# Designing a nanobody against a plasmid maintenance system killer

A tryptophan projects from a helix of the target, a plasmid maintenance system killer protein from Alphaproteobacteria. Its broad aromatic ring lies among charged and hydrophobic residues, with a strand nearby.

Target sequence: MREFQSFDRQGWKRLEILDAAMSLADLAGLPSNRLEALKGDRAGQYSVRINQQWRICFEWAASARGPSHVEIVDYH

Starting nanobody: EVQLVESGGGLVQAGESLRLSCAASGSIANANIVGWYRQPPGKQREGVAAILRLGTIVYAESVKGRFAISKANAKNTVYLQMNSLRPEDTAVYYCKVYIASQDYWGQGTQVTVSS

The predicted pose of the binder on its target:
């Protein structure tokens, strides 16, 4: 039986991409990230996609060197 | 090879705090990932928090705002500060370090949160 956890292999790979990014433009430049600006309860945040179920949500201030308030979120 | 030893677990009441420590036998300054996992009773192990090599910190949604991960490279130690504990946080907590393409795990420390 296989299991998926918040920090599974796909999640770690996406987290490493986020960790190395120097800007939102870097994230947008990789289509598999599916970078989105979030709305509603998460207005002011962005997400990149791990898979159909999981995303990484975060903030990125315009002058910030990297992301902040990073969390793994179940989107279903 | 890196050996990891967790400490700081125990029995506490809901709303209280605990601080977990994970002492490493070697340097963790260049670890690709240092983090905490937990295994609740009867459930699969799940990730709780991690620090990546370039400084990104990530949390599971269920612990965001209540838990804080940190590391002290000079002490080769990873910490997990757990505040506002809930019965659902009851689990064996494991420290993990991924370095030089190898995963290293501690033996785990039990955290039990009573109502």
């Amino acid at each position: 039986m296989r299991e998926f956890q918040s920090f599974d292999r796909q999640g770690w790979k996406r987290l490493e991409i986020l960790d190395a990014a120097m800007s939102l433009a870097d994230l947008a430049g990789l289509p598999s990230n599916r970078l989105e600006a979030l709305k509603g309860d998460r207005a002011g945040q962005y997400s990149v996609r791990i898979n159909q179920q999981w995303r990484i949500c975060f903030e990125w201030a315009a002058s910030a060197r990297g992301p902040s308030h990073v969390e793994i979120v179940d989107y279903h | 090879e890196v050996q990891l030893v967790e400490s700081g677990g125990g029995l506490v009441q809901a709303g209280e705090s605990l601080r977990l420590s994970c002492a490493a036998s070697g340097s963790i300054a260049n670890a690709n990932i240092v983090g905490w996992y937990r295994q609740p009773p009867g459930k699969q192990r799940e990730g709780v928090a991690a620090i990546l090599r370039l400084g990104t910190i990530v949390y599971a949604e269920s612990v965001k705002g209540r838990f804080a991960i940190s590391k002290a490279n000079a002490k080769n130690t990873v910490y997990l500060q757990m505040n506002s504990l809930r019965p659902e946080d009851t689990a064996v907590y494991y420290c993990k370090v991924y370095i030089a393409s190898q995963d290293y795990w501690g033996q785990g420390t039990q955290v039990t949160v009573s109502s």

Residues are numbered sequentially along each chain, rather than by an antibody scheme. That tryptophan is target Trp12, initially contacted by binder Ile33, Tyr37 and Ala50. The binder's CDR2 loop reaches from target Leu15, Glu16 and Asp19 on the helix to Val70, Glu71 and Ile72.

Every structure and every change in binding described here is a computational prediction, unconfirmed by measurement. Each variant is made from, and compared with, the current lead, initially the starting nanobody.

## 1. Leu52Phe

What happens when a CDR2 leucine becomes aromatic?

Result: With Leu52Phe, predicted affinity falls. Binder Leu52 rests against target Leu15, Glu16 and Asp19, whereas the variant has no reliable placement. The rigid ring may fit this stretch of helix poorly.

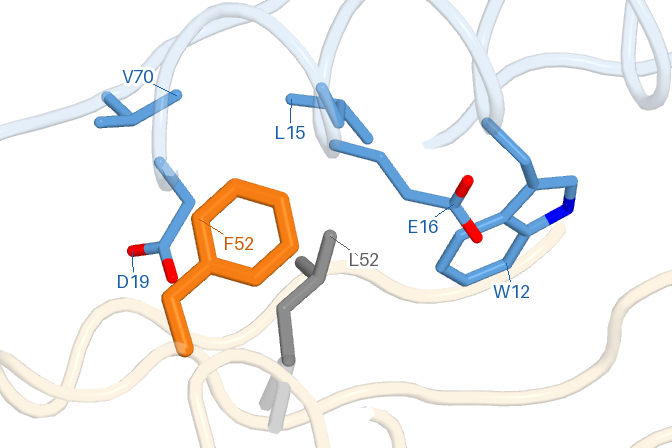
Leu52Phe near target Leu15, Glu16 and Asp19, with the old side chain gray, the new one orange and target residues blue. These views use one predicted model apiece and draw its polar contacts as dashes; a bond that most other predictions lack is treated as absent in the text.

## 2. Lys96Thr and Gln102Ser

How do two shorter side chains in CDR3 fare?

Result: Computed binding goes up, and Lys96Thr with Gln102Ser becomes the current lead. Binder Lys96 only grazed target Trp12, and neither new residue makes a lasting contact. Elsewhere, binder Tyr37 leaves target Phe7 and hydrogen-bonds to Asp8. Removing a long, charged lysine may let the interface settle, but the edits' effects cannot be separated.

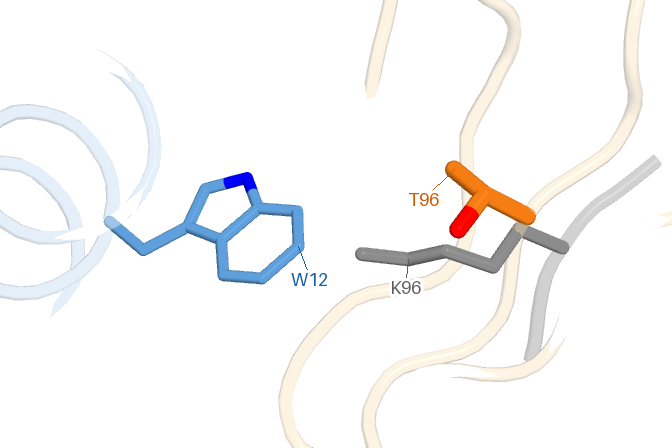
Lys96Thr beside target Trp12.

## 3. Leu52Val, Leu54Ile and Asp103Gly

What if two CDR2 side chains branch closer to the backbone while CDR3 gains a glycine?

Result: This variant is a far poorer predicted binder. Binder Leu52 lay along the helix and Leu54 against target Asp19 and Ala20, while binder Asp103 had no stable contact. No convincing complex forms, perhaps because the new branching distorts CDR2.

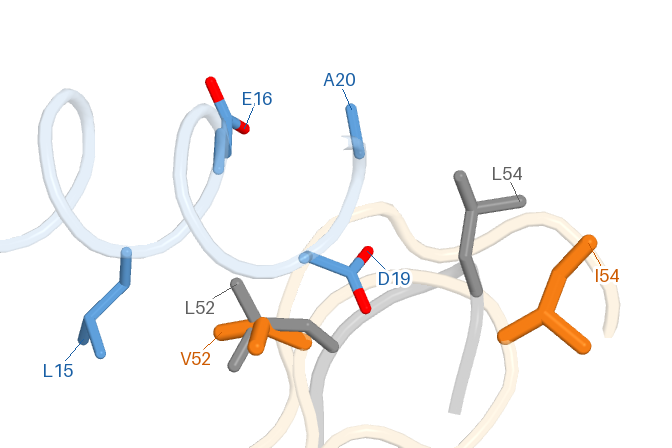
Leu52Val and Leu54Ile overlaid on the earlier pose, near target Leu15, Glu16, Asp19 and Ala20.

## 4. Gly55His and Asp103Gly

What follows when CDR2 loses a glycine and CDR3 gains one?

Result: Predicted affinity falls sharply. The backbone of binder Gly55 hydrogen-bonded to target Asp19, and the variant cannot be placed with confidence. Glycine allows turns that other residues resist, which may matter here, though Asp103Gly could also contribute.

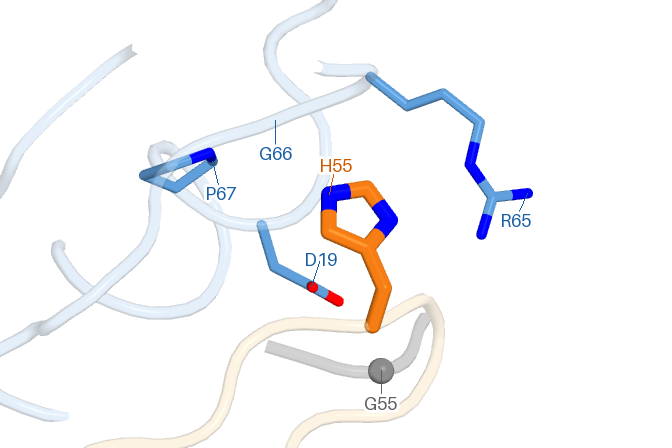
Gly55His near target Asp19, Arg65, Gly66 and Pro67.

## 5. Arg53Ser, Leu54His and Ser102Gln

How does a remodelled CDR2 tip perform with glutamine restored in CDR3?

Result: The variant is expected to be a much weaker binder. Binder Arg53 brushed target Asp19, and the backbone of binder Leu54 hydrogen-bonded to it. Without a dependable model of the new complex, the contacts cannot say which edit is responsible.

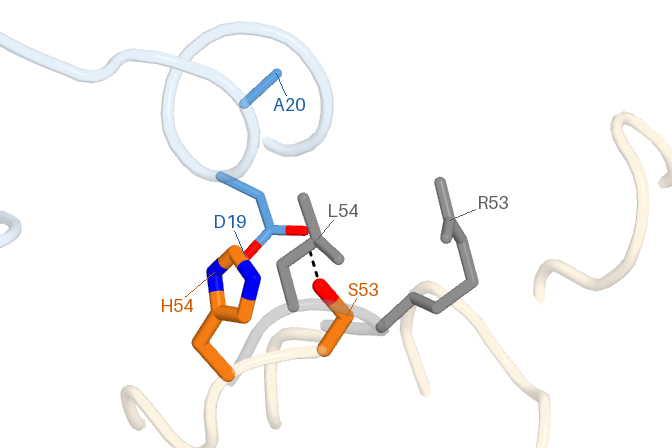
Arg53Ser and Leu54His beside target Asp19 and Ala20.

## 6. Ile33Leu, Leu54Thr and Gly55Arg

What comes of an isomer swap in CDR1 plus a more polar CDR2 tip?

Result: Computed binding goes down. Binder Leu33 still meets target Trp12, and binder Thr54 adds a side-chain hydrogen bond to target Asp19. However, the nanobody shifts, and its positions 55 and 56 lose their backbone bonds to that aspartate. These losses may outweigh the gain, and the arginine forms no salt bridge to compensate.

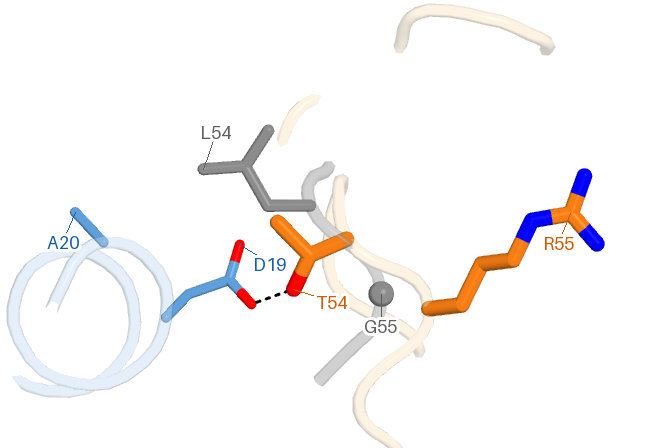
Leu54Thr and Gly55Arg beside target Asp19 and Ala20.

## 7. Leu52Asn and Val58Ile

What if one hydrophobic CDR2 residue turns polar and another grows?

Result: Predicted affinity falls steeply. Binder Leu52 and Val58 both touched target Leu15, with the valine also reaching target Val70, Glu71 and Ile72. The variant finds no clear binding position, possibly because the amide or the added bulk disturbs this hydrophobic cluster.

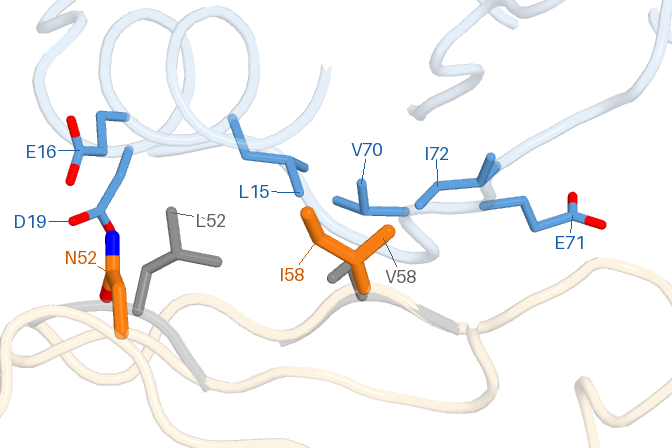
Leu52Asn and Val58Ile overlaid on the earlier pose, near target Leu15, Asp19, Val70 and Ile72.

## 8. Leu52Met, Gly55Leu and Tyr98Phe

How do hydrophobic replacements across CDR2 and CDR3 fare?

Result: Together they make a much poorer predicted binder. Binder Tyr98 only skimmed target Glu16, whereas binder Leu52 sat on the helix and Gly55 bonded to target Asp19. That makes the CDR2 edits the likelier causes, although the new complex is too uncertain to tell.

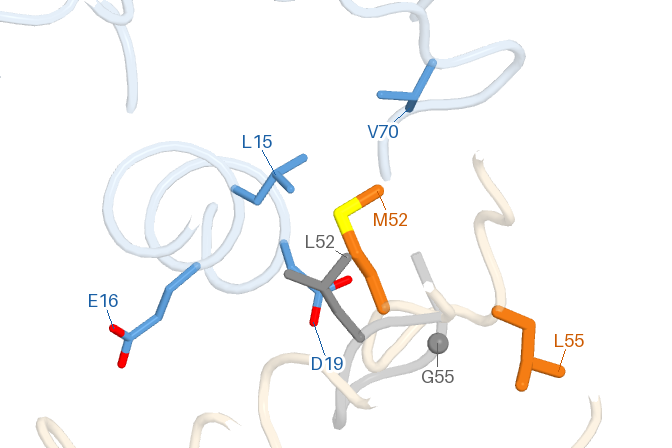
Leu52Met and Gly55Leu near target Leu15, Glu16, Asp19 and Val70.

## 9. Leu52Lys and Asp103Ser

What happens when CDR2 gains a positive charge and CDR3 sheds a negative one?

Result: Computed binding goes down by a large margin. Lysine could in principle pair with target Glu16 or Asp19, but no trustworthy arrangement emerges. Leucine's fit against target Leu15 may matter more than charge pairing.

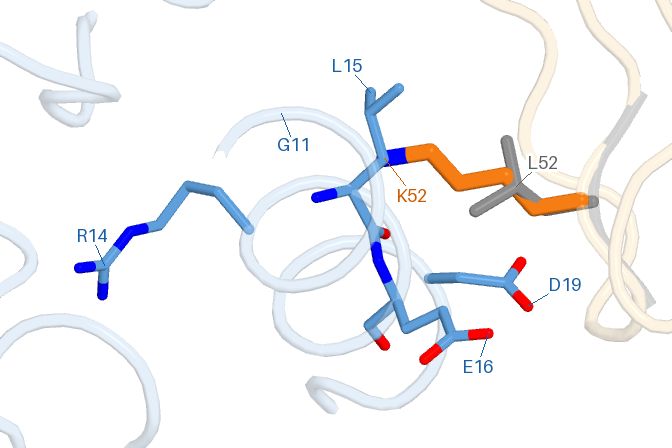
Leu52Lys overlaid on the earlier pose, near target Arg14, Leu15, Glu16 and Asp19.

## 10. Ile57Leu

What does moving a single methyl branch in CDR2 do?

Result: Predicted affinity rises, and Ile57Leu joins the current lead. Both side chains merely graze target Val70, so the effect seems indirect. The nanobody shifts: its Asn32 hydrogen-bonds to target Glu16, and its Ile33 reaches target Leu15 and Glu16. Binder Tyr37 meanwhile gives up hydrogen bonds to target Asp8 and Trp12.

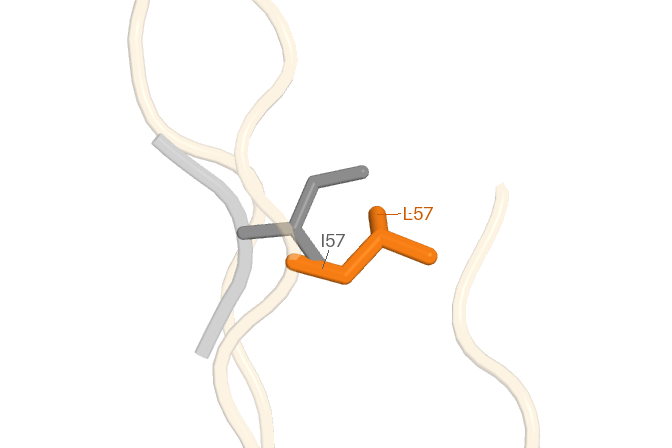
Ile57Leu, with no target residue close enough to be drawn.

## 11. Leu54Ser

How does a small hydroxyl side chain fare at the CDR2 tip?

Result: Leu54Ser gives a better predicted binder and is carried forward. After the preceding shift, binder Leu54 hardly reached target Asp19. Serine hydrogen-bonds to it through both backbone and side chain, which plausibly suits a carboxylate better. Threonine made similar bonds in variant 6, where the accompanying edits may have masked a benefit.

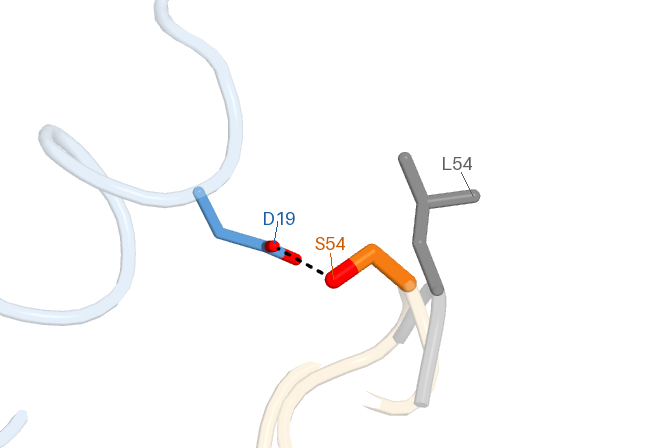
Leu54Ser beside target Asp19.

## 12. Gly35Asn

What if a CDR1 glycine acquires an amide side chain?

Result: Computed binding goes down with Gly35Asn. Either residue makes only marginal contact with target Trp12. Binder Tyr37, Asp103 and Trp105 gain contacts with that ring, while binder Gln44 loses its hold on target Phe4 and Gln5. This exchange does not clearly explain the decline.

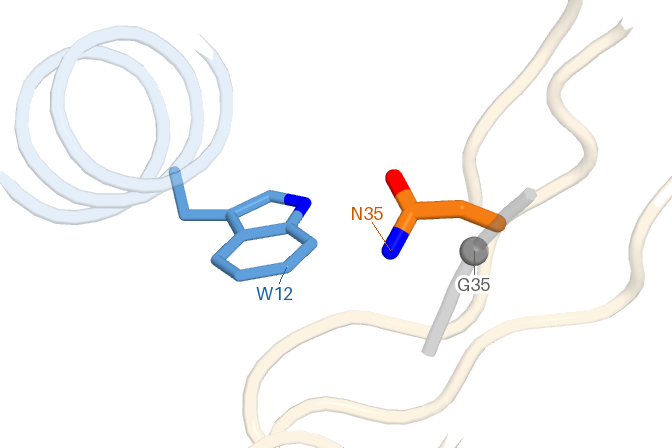
Gly35Asn beside target Trp12.

## 13. Ile33Val, Tyr59Ile and Asp103Phe

What is the effect of one edit in each CDR?

Result: The variant is expected to be a stronger binder and becomes the current lead. Binder position 103 trades a salt bridge with target Arg9 for ring contacts with Asp8, Arg9 and Trp12. Binder Val33 keeps only target Trp12, losing Leu15 and Glu16, and binder Ile59 preserves the backbone bonds to target Val70 and Ile72. The phenylalanine is a plausible contributor, but this variant does not isolate it.

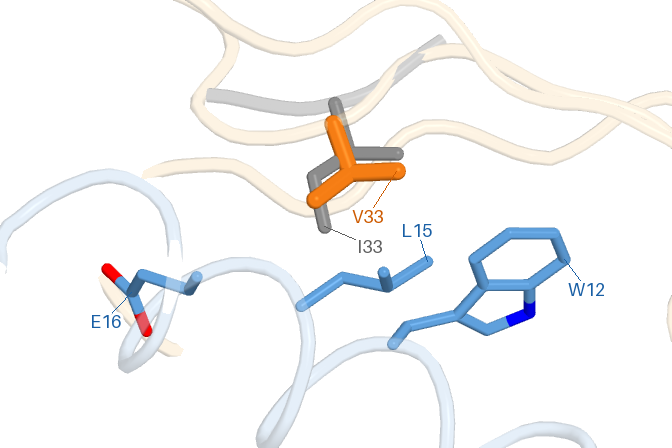
Ile33Val near target Trp12, Leu15 and Glu16.

## 14. Leu52Arg, Leu57Ile and Val58Phe

How does CDR2 respond to two larger residues and a restored isoleucine?

Result: Predicted affinity falls a long way. Binder Leu52 and Val58 flanked target Leu15, and the variant has no credible docked arrangement. Crowding is a possible cause, and the variant also undoes the favorable Ile57Leu edit.

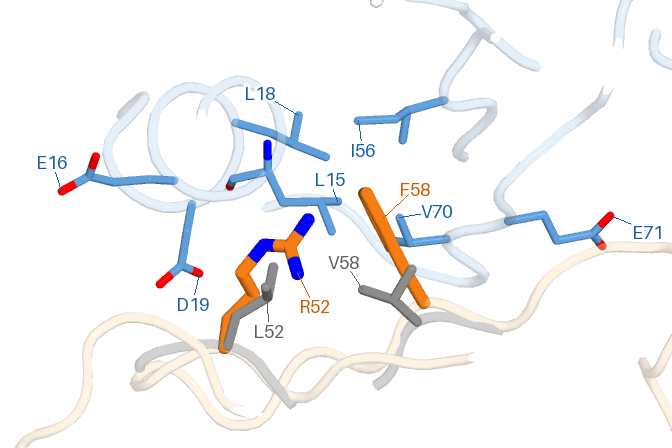
Leu52Arg and Val58Phe overlaid on the earlier pose, near target Leu15, Asp19, Val70 and Glu71.

## 15. Arg53Lys and Phe103Trp

What comes of a different basic residue in CDR2 and a larger ring in CDR3?

Result: The pair yields a poorer predicted binder. Binder Lys53 retains arginine's backbone bond to target Asp19. Binder Trp103 still meets target Trp12 but loses Asp8 and Arg9, suggesting that phenylalanine fits better, though the lysine may share responsibility.

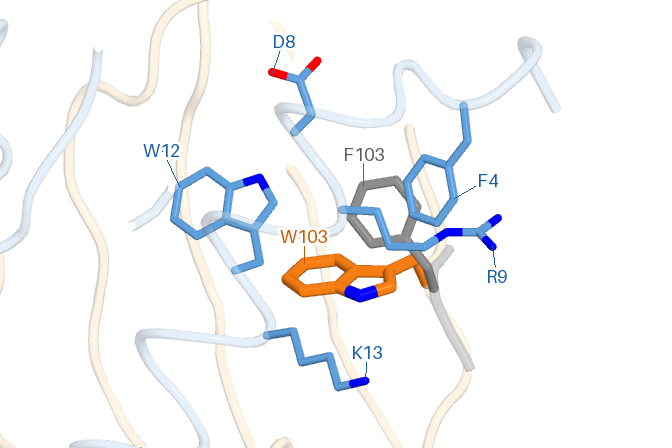
Phe103Trp near target Asp8, Arg9 and Trp12.

## 16. Leu52His

What does a small polar ring do at this CDR2 position?

Result: With Leu52His, computed binding goes down sharply. Leucine lay against target Leu15 and Asp19, while the variant's placement is unresolved. Histidine probably matches neither the shape nor the hydrophobicity this spot favors.

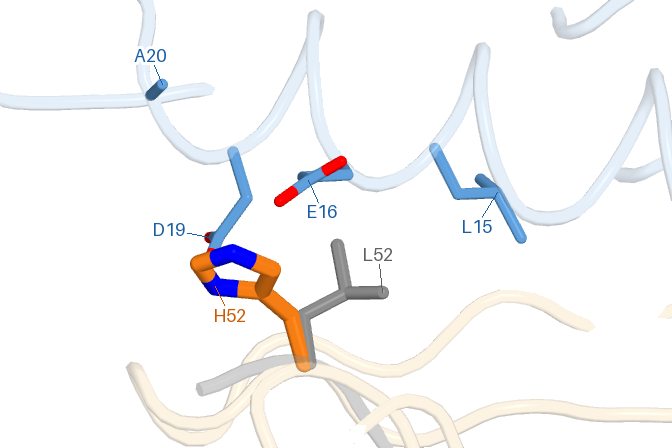
Leu52His overlaid on the earlier pose, near target Leu15, Glu16, Asp19 and Ala20.

## Which design comes out best?

Variant 13 is the best overall, a far better predicted binder than the start, with a confidently modelled interface. It carries Ile33Val, Leu54Ser, Ile57Leu, Tyr59Ile, Lys96Thr, Gln102Ser and Asp103Phe.

Final sequence: EVQLVESGGGLVQAGESLRLSCAASGSIANANVVGWYRQPPGKQREGVAAILRSGTLVIAESVKGRFAISKANAKNTVYLQMNSLRPEDTAVYYCTVYIASSFYWGQGTQVTVSS

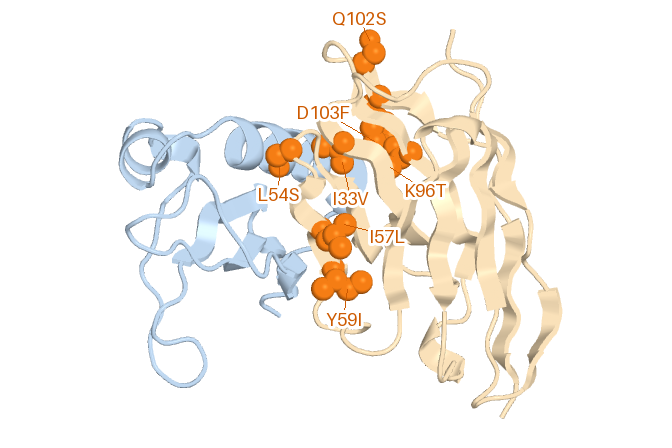
The whole final complex, with the target pale blue, the binder pale orange and side chains that differ from the start as orange spheres.

## What does this target want from a binder?

The predictions favor surrounding target Trp12 with compact side chains and aromatic rings, here binder Val33, Ala50, Thr96, Tyr37, Tyr98 and Phe103. For target Asp19, they favor hydrogen-bond donors, supplied by the CDR2 backbone and the small hydroxyl side chain of Ser54.

Target Leu15 is best met by aliphatic residues, binder Leu52 and Val58, with leucine also preferred at neighboring position 57. Binder position 59 pairs with target Val70 and Ile72 through its backbone, whether it is tyrosine or isoleucine. In the framework, binder Arg45, Glu61 and Lys64 form salt bridges with target Asp8, Arg42 and Glu71, respectively.

Above all, the predictions argue against replacing binder Leu52: every variant that does so fares worse, although only phenylalanine and histidine are tried alone. They also disfavor asparagine at binder position 35. More tentatively, since the evidence comes from combined edits, they favor keeping Gly55, not enlarging Val58, and choosing phenylalanine over tryptophan at position 103.